Reshaping a nanobody against an archaeal inosine/xanthosine triphosphatase

The target was a probable inosine/xanthosine triphosphatase from Archaea, possibly a single domain of it: MEVAVGSENPVKVNAAGAVFKKAFPTADVSVFGVSVQSGVPEQPLEADVAHGARNRALAAIGARGSDYGVGIEAGIIFEPHMNEHIDVQYCCVIDKTGHATWGIGPGFCYPPEVLRQVNDGRTVGEAMSDISQENRIGSRGGAIGYLSKGLMDRIALTEQAVTMALIPRIRSELYSAAPKRRATC

The starting binder was a nanobody: QVQLVESGGGSVQAGGSLRLSCAASGVTDSIFFMGWFRQAPGKQREFVAAIFIEGGNTYYADSVKGRFTITRDNAKNTMYLQMDSLKPEDTAVYYCNANAPEGESRSDSYWGQGTQVTVSS

Predicted starting complex, target first:
Amino acid sequence: MEVAVGSENPVKVNAAGAVFKKAFPTADVSVFGVSVQSGVPEQPLEADVAHGARNRALAAIGARGSDYGVGIEAGIIFEPHMNEHIDVQYCCVIDKTGHATWGIGPGFCYPPEVLRQVNDGRTVGEAMSDISQENRIGSRGGAIGYLSKGLMDRIALTEQAVTMALIPRIRSELYSAAPKRRATC
Amino acid sequence: QVQLVESGGGSVQAGGSLRLSCAASGVTDSIFFMGWFRQAPGKQREFVAAIFIEGGNTYYADSVKGRFTITRDNAKNTMYLQMDSLKPEDTAVYYCNANAPEGESRSDSYWGQGTQVTVSS
């Protein structure tokens, strides 16, 4: 089983690898990153988060011809019922039949100053570096590691998004039922 | 083992149309994916459109959705990209891509030589 991740970011590649190996423990899983264009801004907002994840998955499977293409994109969405802007990670997994499965990882709210700087055209990583006065916030635990005081890190957060995207494949017997009118999630 | 030949590139004014073709030859009966990628000068190659042979699912980059249409001729192993409402930002070299099995458990990716599309403002 070969899995292409549409990023060379070690957090994304390692998270996908860990989850695929756990999800398919009898398979010989090989996971690697592919440098791709997401087709979205560096700090994705709203629909661009999902578009970036899908574009990365398609570019990865197209560039390598793997069994799976995986796209992971983090960004900010507005949740109107909460009246809050939420960090989310979207994960898209595409197989050789072109079937896509999706997951959304846990979301959290940013401090207002982070959101203000993002509105001014900065990334979350840049804004968090200013607030935390740490030069390595984006390369270690990320914003979640700092804001949660270590209760959660970016790797764990990313693994949850991948896990969600794999649920229909882990229990494929339940999701592939015979009637042609049954759709995936 | 799979050869891909693109055609249909050229120059057109903004708002115009072009149709790209990609003919696959060689060991083609196991191709499961065909797609178009493009590369503008100084940029990485980016995904444009794809068709999955089983099931016929199609996908588009958001920048081309609604303007570009990918189709496949079942009889000829030929893929087409109809490009309508062309914009100057569509200017790039367009590459045909196909994926087929390498042996029983692996897939391999094949690329055409590329065809230039130039859209004048």
């Amino acid at each position: 089983m070969e899995v292409a991740v549409g990023s060379e970011n070690p957090v994304k590649v390692n998270a996908a690898g860990a989850v695929f190996k756990k999800a398919f423990p009898t398979a010989d899983v090989s996971v690697f990153g592919v440098s791709v264009q997401s087709g979205v801004p560096e700090q994705p907002l709203e629909a661009d988060v999902a578009h970036g994840a899908r574009n990365r998955a398609l570019a990865a499977i197209g560039a390598r011809g793997s069994d799976y293409g995986v796209g992971i994109e983090a960004g900010i969405i507005f949740e109107p019922h909460m009246n809050e802007h939420i960090d989310v990670q979207y994960c898209c997994v595409i197989d050789k039949t072109g079937h896509a499965t999706w997951g959304i990882g846990p979301g959290f709210c940013y401090p207002p100053e982070v959101l203000r700087q993002v509105n001014d055209g900065r990334t979350v990583g840049e804004a968090m570096s200013d607030i935390s006065q740490e030069n390595r916030i984006g390369s270690r635990g990320g914003a979640i590691g700092y804001l949660s005081k270590g209760l959660m890190d970016r790797i764990a957060l990313t693994e949850q998004a991948v896990t969600m995207a794999l649920i229909p494949r882990i229990r494929s017997e339940l999701y592939s039922a015979a009637p042609k009118r049954r759709a995936t999630c | 083992q799979v050869q891909l030949v693109e055609s249909g590139g050229g120059s057109v004014q903004a708002g115009g149309s072009l149709r790209l073709s990609c003919a696959a030859s060689g060991v083609t009966d196991s191709i499961f994916f065909m797609g178009w990628f493009r590369q503008a000068p100084g940029k990485q190659r980016e995904f444009v459109a794809a068709i999955f042979i089983e099931g016929g699912n199609t996908y588009y980059a958001d920048s081309v959705k609604g303007r570009f249409t990918i189709t496949r001729d079942n009889a000829k192993n030929t893929m087409y990209l109809q490009m309508d409402s062309l914009k100057p930002e569509d200017t790039a070299v367009y590459y045909c891509n196909a994926n087929a099995p390498e042996g029983e458990s692996r897939s391999d990716s094949y690329w055409g030589q590329g065809t230039q599309v130039t859209v004048s403002s």

The site spanned a helical stretch of the target from His51 to Arg64, the loop residue Gly65 just beyond it, and a strand and turn from Ile94 to Ala100, with Gln37 on another loop. The nanobody met it with its three CDR loops and part of its framework. Residues are numbered sequentially along each chain, with no antibody scheme.

All structures and outcomes were computed rather than measured, each effect coming from a comparison of how favorable the predicted interfaces looked. Every candidate carried one change to the baseline, the best design up to that point.

We begin with Phe52→Ile in the binder's CDR2. The phenylalanine lay against the target's Leu58, Ile61, Ile94, Lys96, Thr97 and Gly98. The candidate came out behind in the prediction, and the starting design remained the baseline. No reliable binding arrangement emerged. Isoleucine is hydrophobic too, but probably could not cover this patch as a broad ring did.

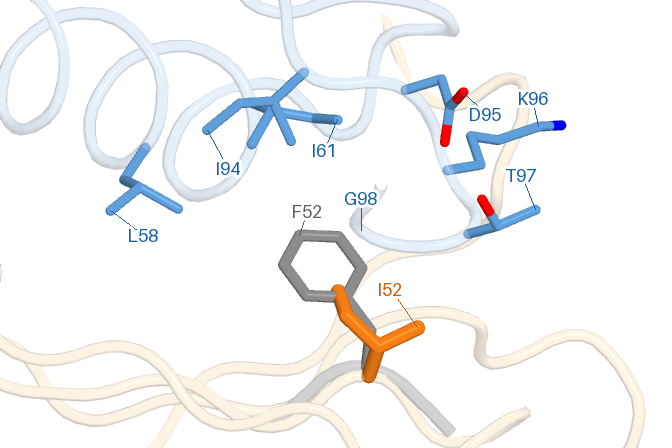
Phe52→Ile is overlaid on the baseline pose near target Leu58, Ile61 and Ile94 to Gly98, with the old side chain gray, the new one orange and the target's residues blue. In every panel, a dashed line is a polar contact in that particular model; the text counts only contacts that most of the models share.

Also in CDR2, Thr58→Ile replaced a residue with no consistent target contact. The result was a predicted gain, and this became the baseline. Isoleucine made no consistent contact either, so the interface did not explain the improvement, although an effect on the nanobody's own structure was possible.

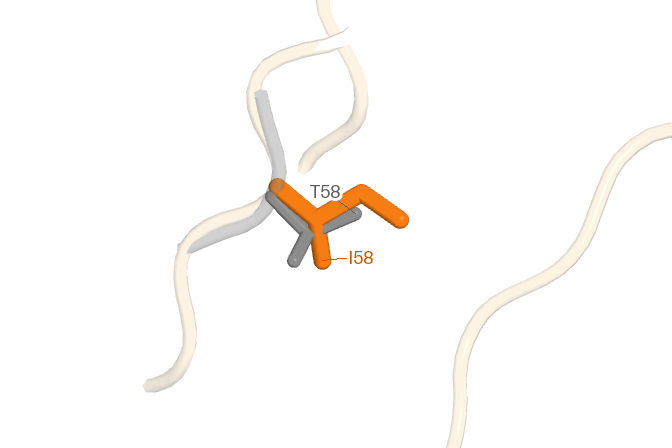
Thr58→Ile is shown with no target residue close enough to draw.

In CDR3, Asn97→Gly removed a side chain that hydrogen-bonded to the backbone of the target's Gly62. This candidate fell far behind in the prediction and was dropped. It could not be placed on the target with confidence. Glycine gives up that bond and makes the chain more flexible, and either might have mattered.

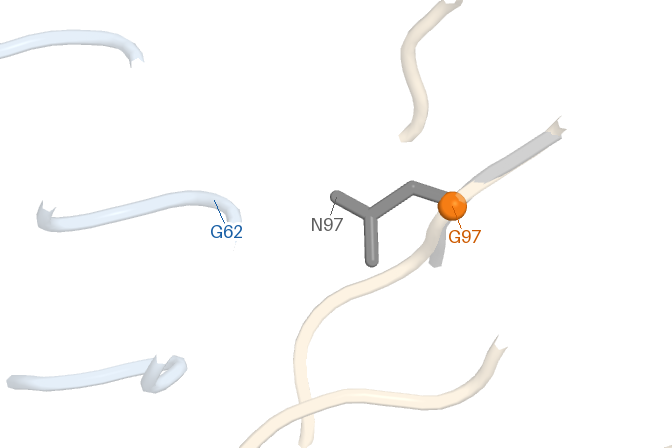
Asn97→Gly is overlaid on the baseline pose beside target Gly62.

Phe32→Glu put a negative charge in CDR1, where the ring had rested on the target's Gly65 and Lys96. A large predicted loss followed, leaving the baseline unchanged. The modelled complex was uncertain. A neighboring lysine might seem to invite an acid, but much of a lysine side chain is hydrocarbon, and packing against it was probably worth more here.

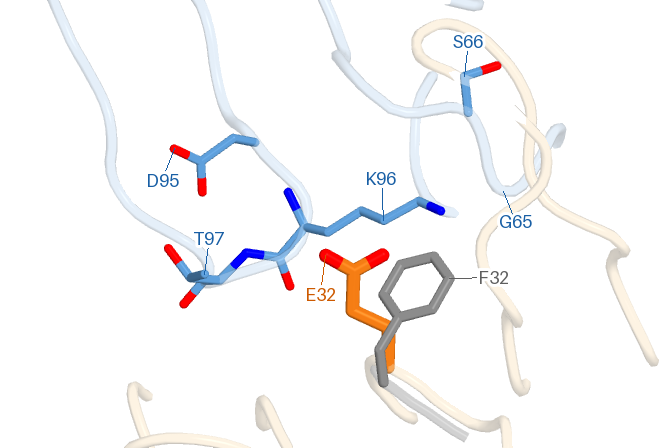
Phe32→Glu is overlaid on the baseline pose near target Gly65, Ser66 and Asp95 to Thr97.

Pro101→Leu altered a CDR3 residue that had no regular contact with the target. The prediction came out about level, and proline stayed. Leucine did reach the target's Lys96. The binder's Phe33 also gained packing on target Ile61 and its Asn97 on Gly62, while its Arg106 moved away from the like charge of Arg64. These apparently helpful shifts brought no net benefit.

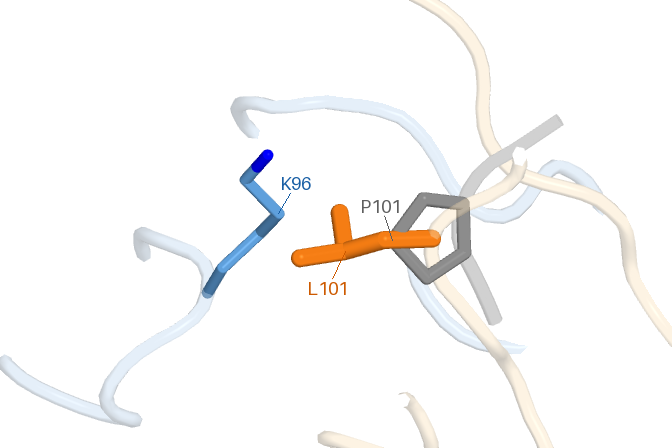
Pro101→Leu is shown beside target Lys96.

Phe32→Trp enlarged the CDR1 ring that sat on the target's Gly65 and Lys96. It came out ahead in the prediction and was carried forward. Tryptophan kept those partners and reached Ile61 as well, suggesting that the wider ring covered more nonpolar surface. Elsewhere, the binder's Phe37 gained packing on target Gly62 and its Phe47 on Ala59, while its Asn99 lost packing on Gly62.

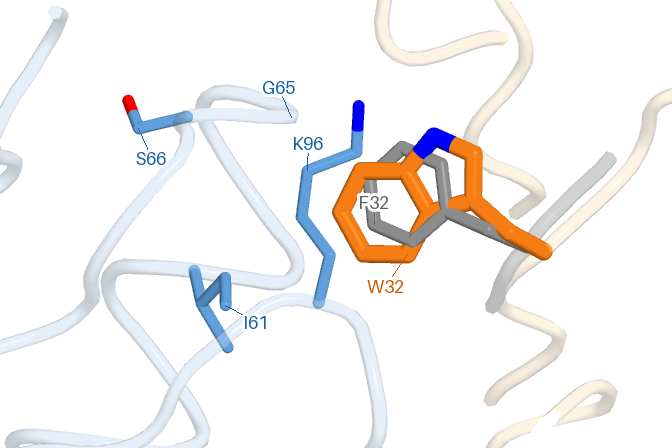
Phe32→Trp is shown with target Ile61, Gly65, Ser66 and Lys96.

Next door, Phe33→Thr exchanged the ring lying over the target's Gly62 for a small polar side chain. The predicted loss was large, so phenylalanine was retained. No dependable pose was found. A glycine leaves the surface of a helix open for a flat ring to lie against, and threonine was probably too short to fill that space.

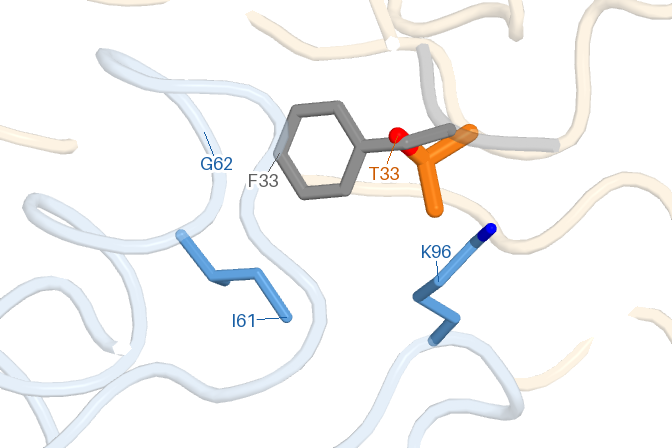
Phe33→Thr is overlaid on the baseline pose near target Ile61, Gly62 and Lys96.

Back in CDR2 came Tyr59→Asp. The tyrosine packed against the target's Arg54, Leu58 and Gly98 and hydrogen-bonded to the Gly98 backbone. The candidate finished far behind in the prediction and was set aside, with its position on the target unresolved. Aspartate likely had neither the surface for that packing nor the reach for that bond, and the nearby arginine evidently did not compensate.

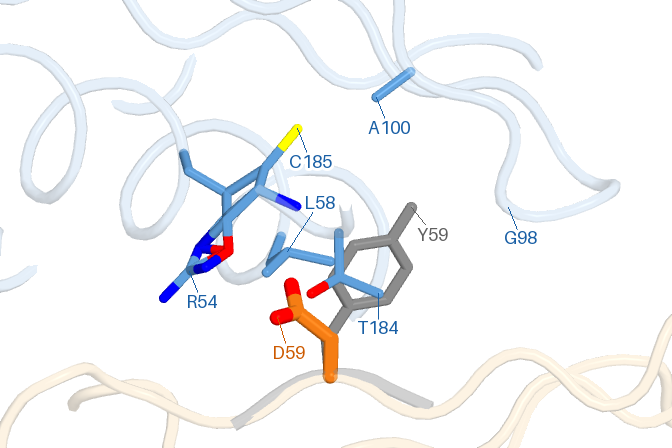
Tyr59→Asp is overlaid on the baseline pose near target residues including Arg54, Leu58, Gly98 and Ala100.

Gly55→Ser added a small side chain at a CDR2 position that had only grazed the target's Arg181. This brought a large predicted gain and a new baseline. Serine formed a hydrogen bond to the backbone of the target's Thr97. Its hydroxyl plausibly secured the loop against that turn without crowding the residues already bound there.

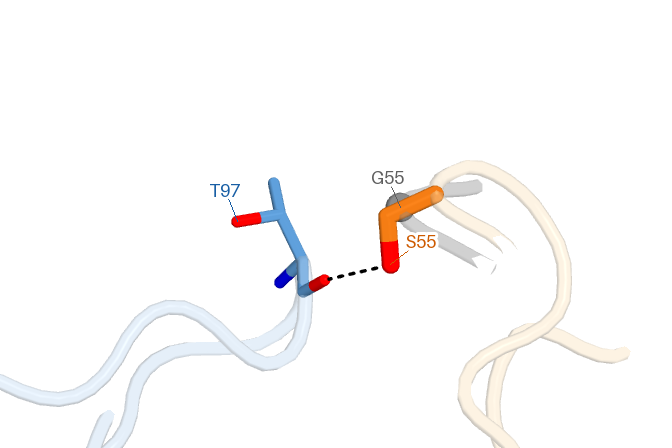
Gly55→Ser is shown beside target Thr97.

In CDR3, Asn99→His replaced an amide that hydrogen-bonded to the backbone of the target's Ile61 and packed on Gly65. The prediction put it behind, and asparagine stayed. Histidine bonded instead to the backbones of Gly62 and Gly65, packing on both and on Arg64. However, the binder's Phe52 lost target Leu58, its Tyr59 lost Arg54, and its Ser109 lost a bond to Gly62. Its Arg106 touched Glu2 but also approached the like charge of Arg64. The bulkier ring seemed to gain local contacts at the expense of the wider fit.

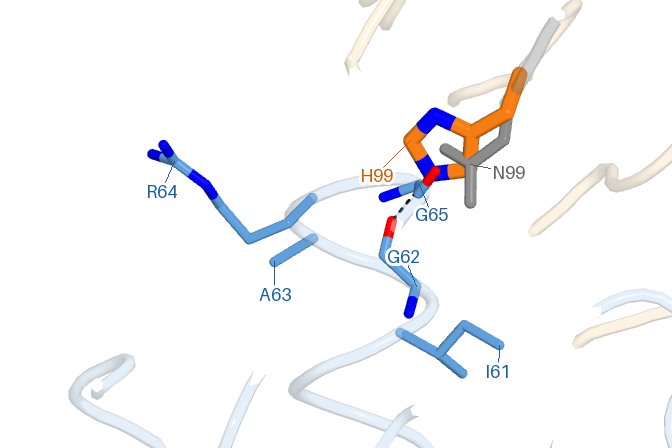
Asn99→His is shown with target Ile61 through Gly65.

Asn99→Ser put a smaller polar residue in place of the same link to the target's Ile61 and Gly65. Here the predicted loss was large, and the baseline held. The binding arrangement became uncertain. Serine was probably too short to reach the Ile61 backbone. With both a larger and a smaller substitute behind, asparagine's particular length and geometry appeared to matter.

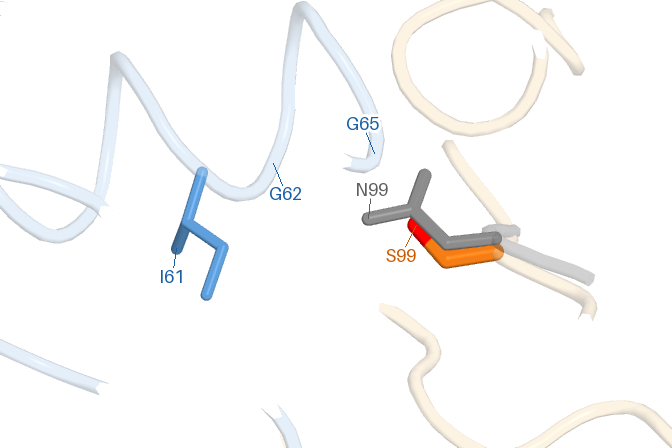
Asn99→Ser is overlaid on the baseline pose near target Ile61, Gly62 and Gly65.

Glu102→Arg reversed the charge of a CDR3 residue that lacked any stable target contact. The candidate moved ahead in the prediction and took over as the baseline. Arginine found no stable partner on the target either, so the contacts offered no explanation.

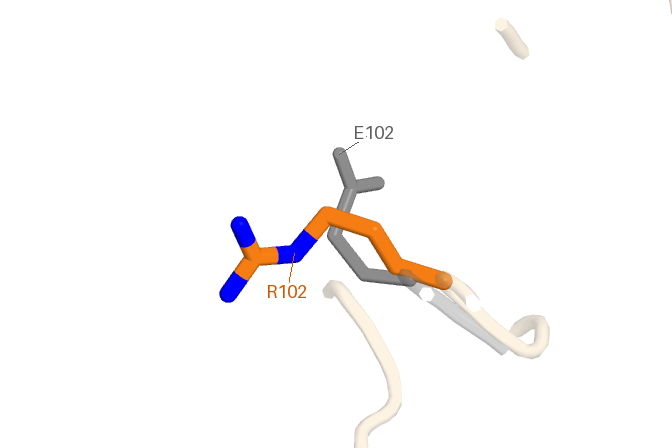
Glu102→Arg is shown with no target residue within drawing range.

Asn57→Gly removed a CDR2 side chain that hydrogen-bonded to the backbone of the target's Gly98. The predicted result was essentially unchanged, and asparagine was kept. Glycine made no lasting contact, so the bond looked dispensable, perhaps because the binder's Ser55 and Tyr59 already held the same turn.

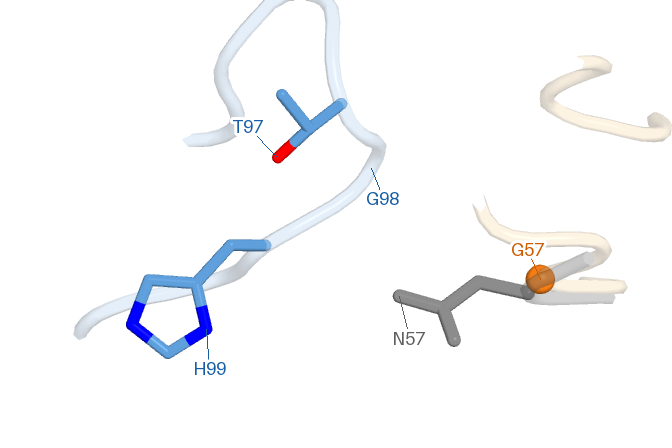
Asn57→Gly is shown near target Thr97, Gly98 and His99.

Phe52→Val revisited the CDR2 ring that bridged the target's Leu58 and Ile61 on the helix and its Ile94 and Lys96 to Gly98 opposite. A large predicted loss left the baseline in place. As with isoleucine, no trustworthy pose emerged. Both results suggested that a compact, branched hydrophobic residue could not span the patch.

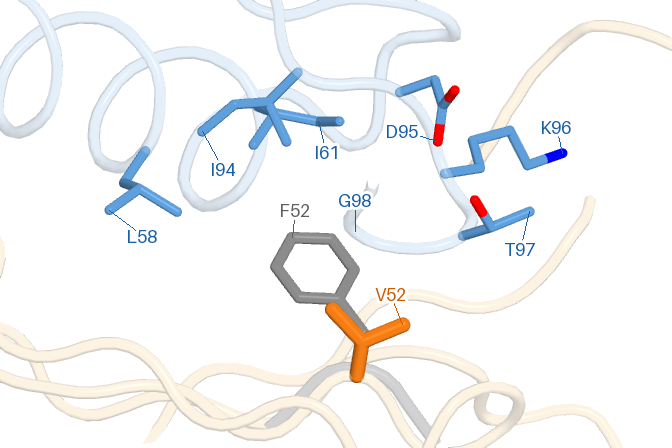
Phe52→Val is overlaid on the baseline pose near target Leu58, Ile61 and Ile94 to Gly98.

Trp32→Ser shrank the CDR1 residue covering the target's Ile61, Gly65 and Lys96. It came out behind in the prediction and was not adopted. Serine merely brushed Lys96, which fitted the idea that this position contributed mainly through broad packing.

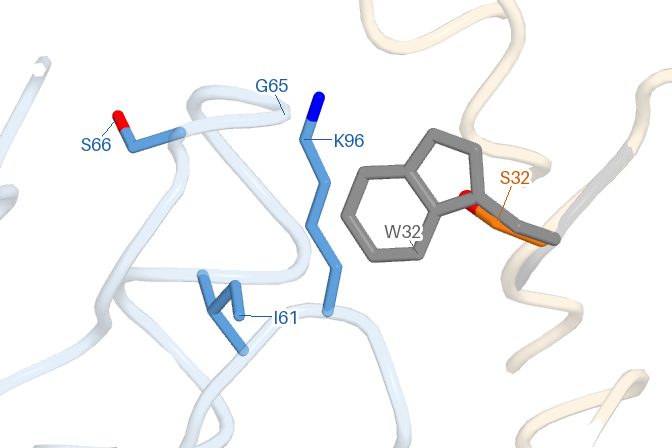
Trp32→Ser is shown with target Ile61, Gly65, Ser66 and Lys96.

Trp32→Phe restored the original residue in place of the tryptophan on the target's Ile61, Gly65 and Lys96. This was a predicted loss, and tryptophan remained. Phenylalanine kept Gly65 and Lys96 but missed Ile61. The binder's Ser107 gained hydrogen bonds to Lys96 and the Gly65 backbone, while its Asp62 lost a salt bridge to target Arg54 and its Asn99 lost the bond to Ile61. Reaching Ile61 again seemed to be the larger ring's advantage.

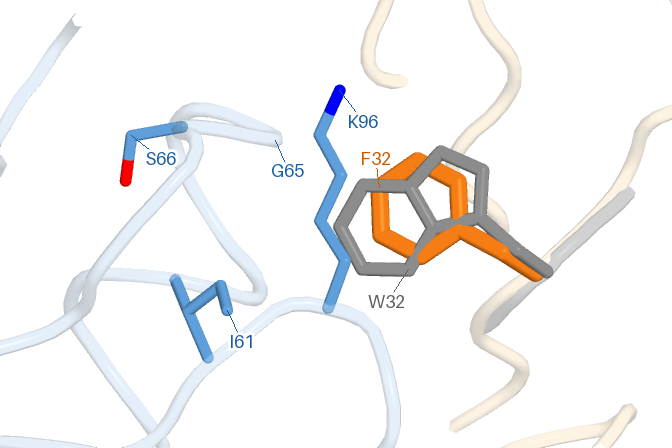
Trp32→Phe is shown against target Ile61, Gly65, Ser66 and Lys96.

Arg106→Lys kept the positive charge of a CDR3 residue that formed a salt bridge with the target's Glu2. The two designs were roughly tied in the prediction, so arginine stayed. Lysine made only marginal contact with Glu2, suggesting that the salt bridge contributed little.

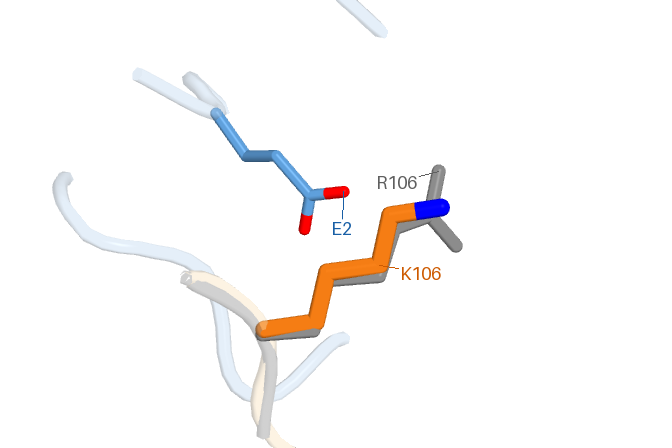
Arg106→Lys is shown beside target Glu2.

The best design overall combined Phe32→Trp, Gly55→Ser, Thr58→Ile and Glu102→Arg. It came out far ahead of the start in the prediction, with a confidently modelled interface: QVQLVESGGGSVQAGGSLRLSCAASGVTDSIWFMGWFRQAPGKQREFVAAIFIESGNIYYADSVKGRFTITRDNAKNTMYLQMDSLKPEDTAVYYCNANAPRGESRSDSYWGQGTQVTVSS

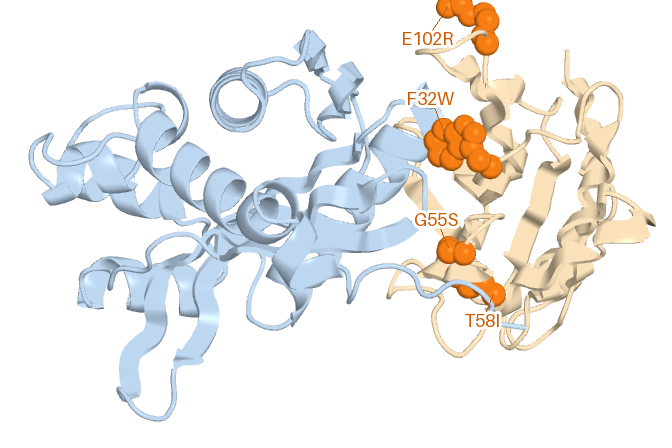
The whole final complex is shown with the target pale blue, the binder pale orange and the side chains that differ from the start as orange spheres.

So what did this target want from a binder? The predictions favored aromatic side chains over its helix and the adjoining turn: binder Trp32 across target Ile61, Gly65 and Lys96, Phe33 on Gly62, Phe52 between helix and strand, and Tyr59 across Arg54, Leu58 and Gly98. They also favored polar side chains able to reach the target's backbone, with binder Ser55 bonding to Thr97, Asn97 to Gly62 and Asn99 to Ile61. Framework contacts, including the binder's Phe37 and Phe47 on the helix and its Asp62 with target Arg54, completed the modelled interface but were never varied.

The binder's Ile58 and Arg102 were preferred for reasons the contacts did not reveal, while positions 57, 101 and 106 tolerated the substitutes tried. The predictions argued against shrinking the aromatic residues, trading those at 32 or 59 for an acid despite the positive charges nearby, and replacing Asn97 or Asn99 with the alternatives tried. Extra contacts alone were a poor guide, and the favored changes at the interface added packing or a hydrogen bond while largely preserving the existing fit.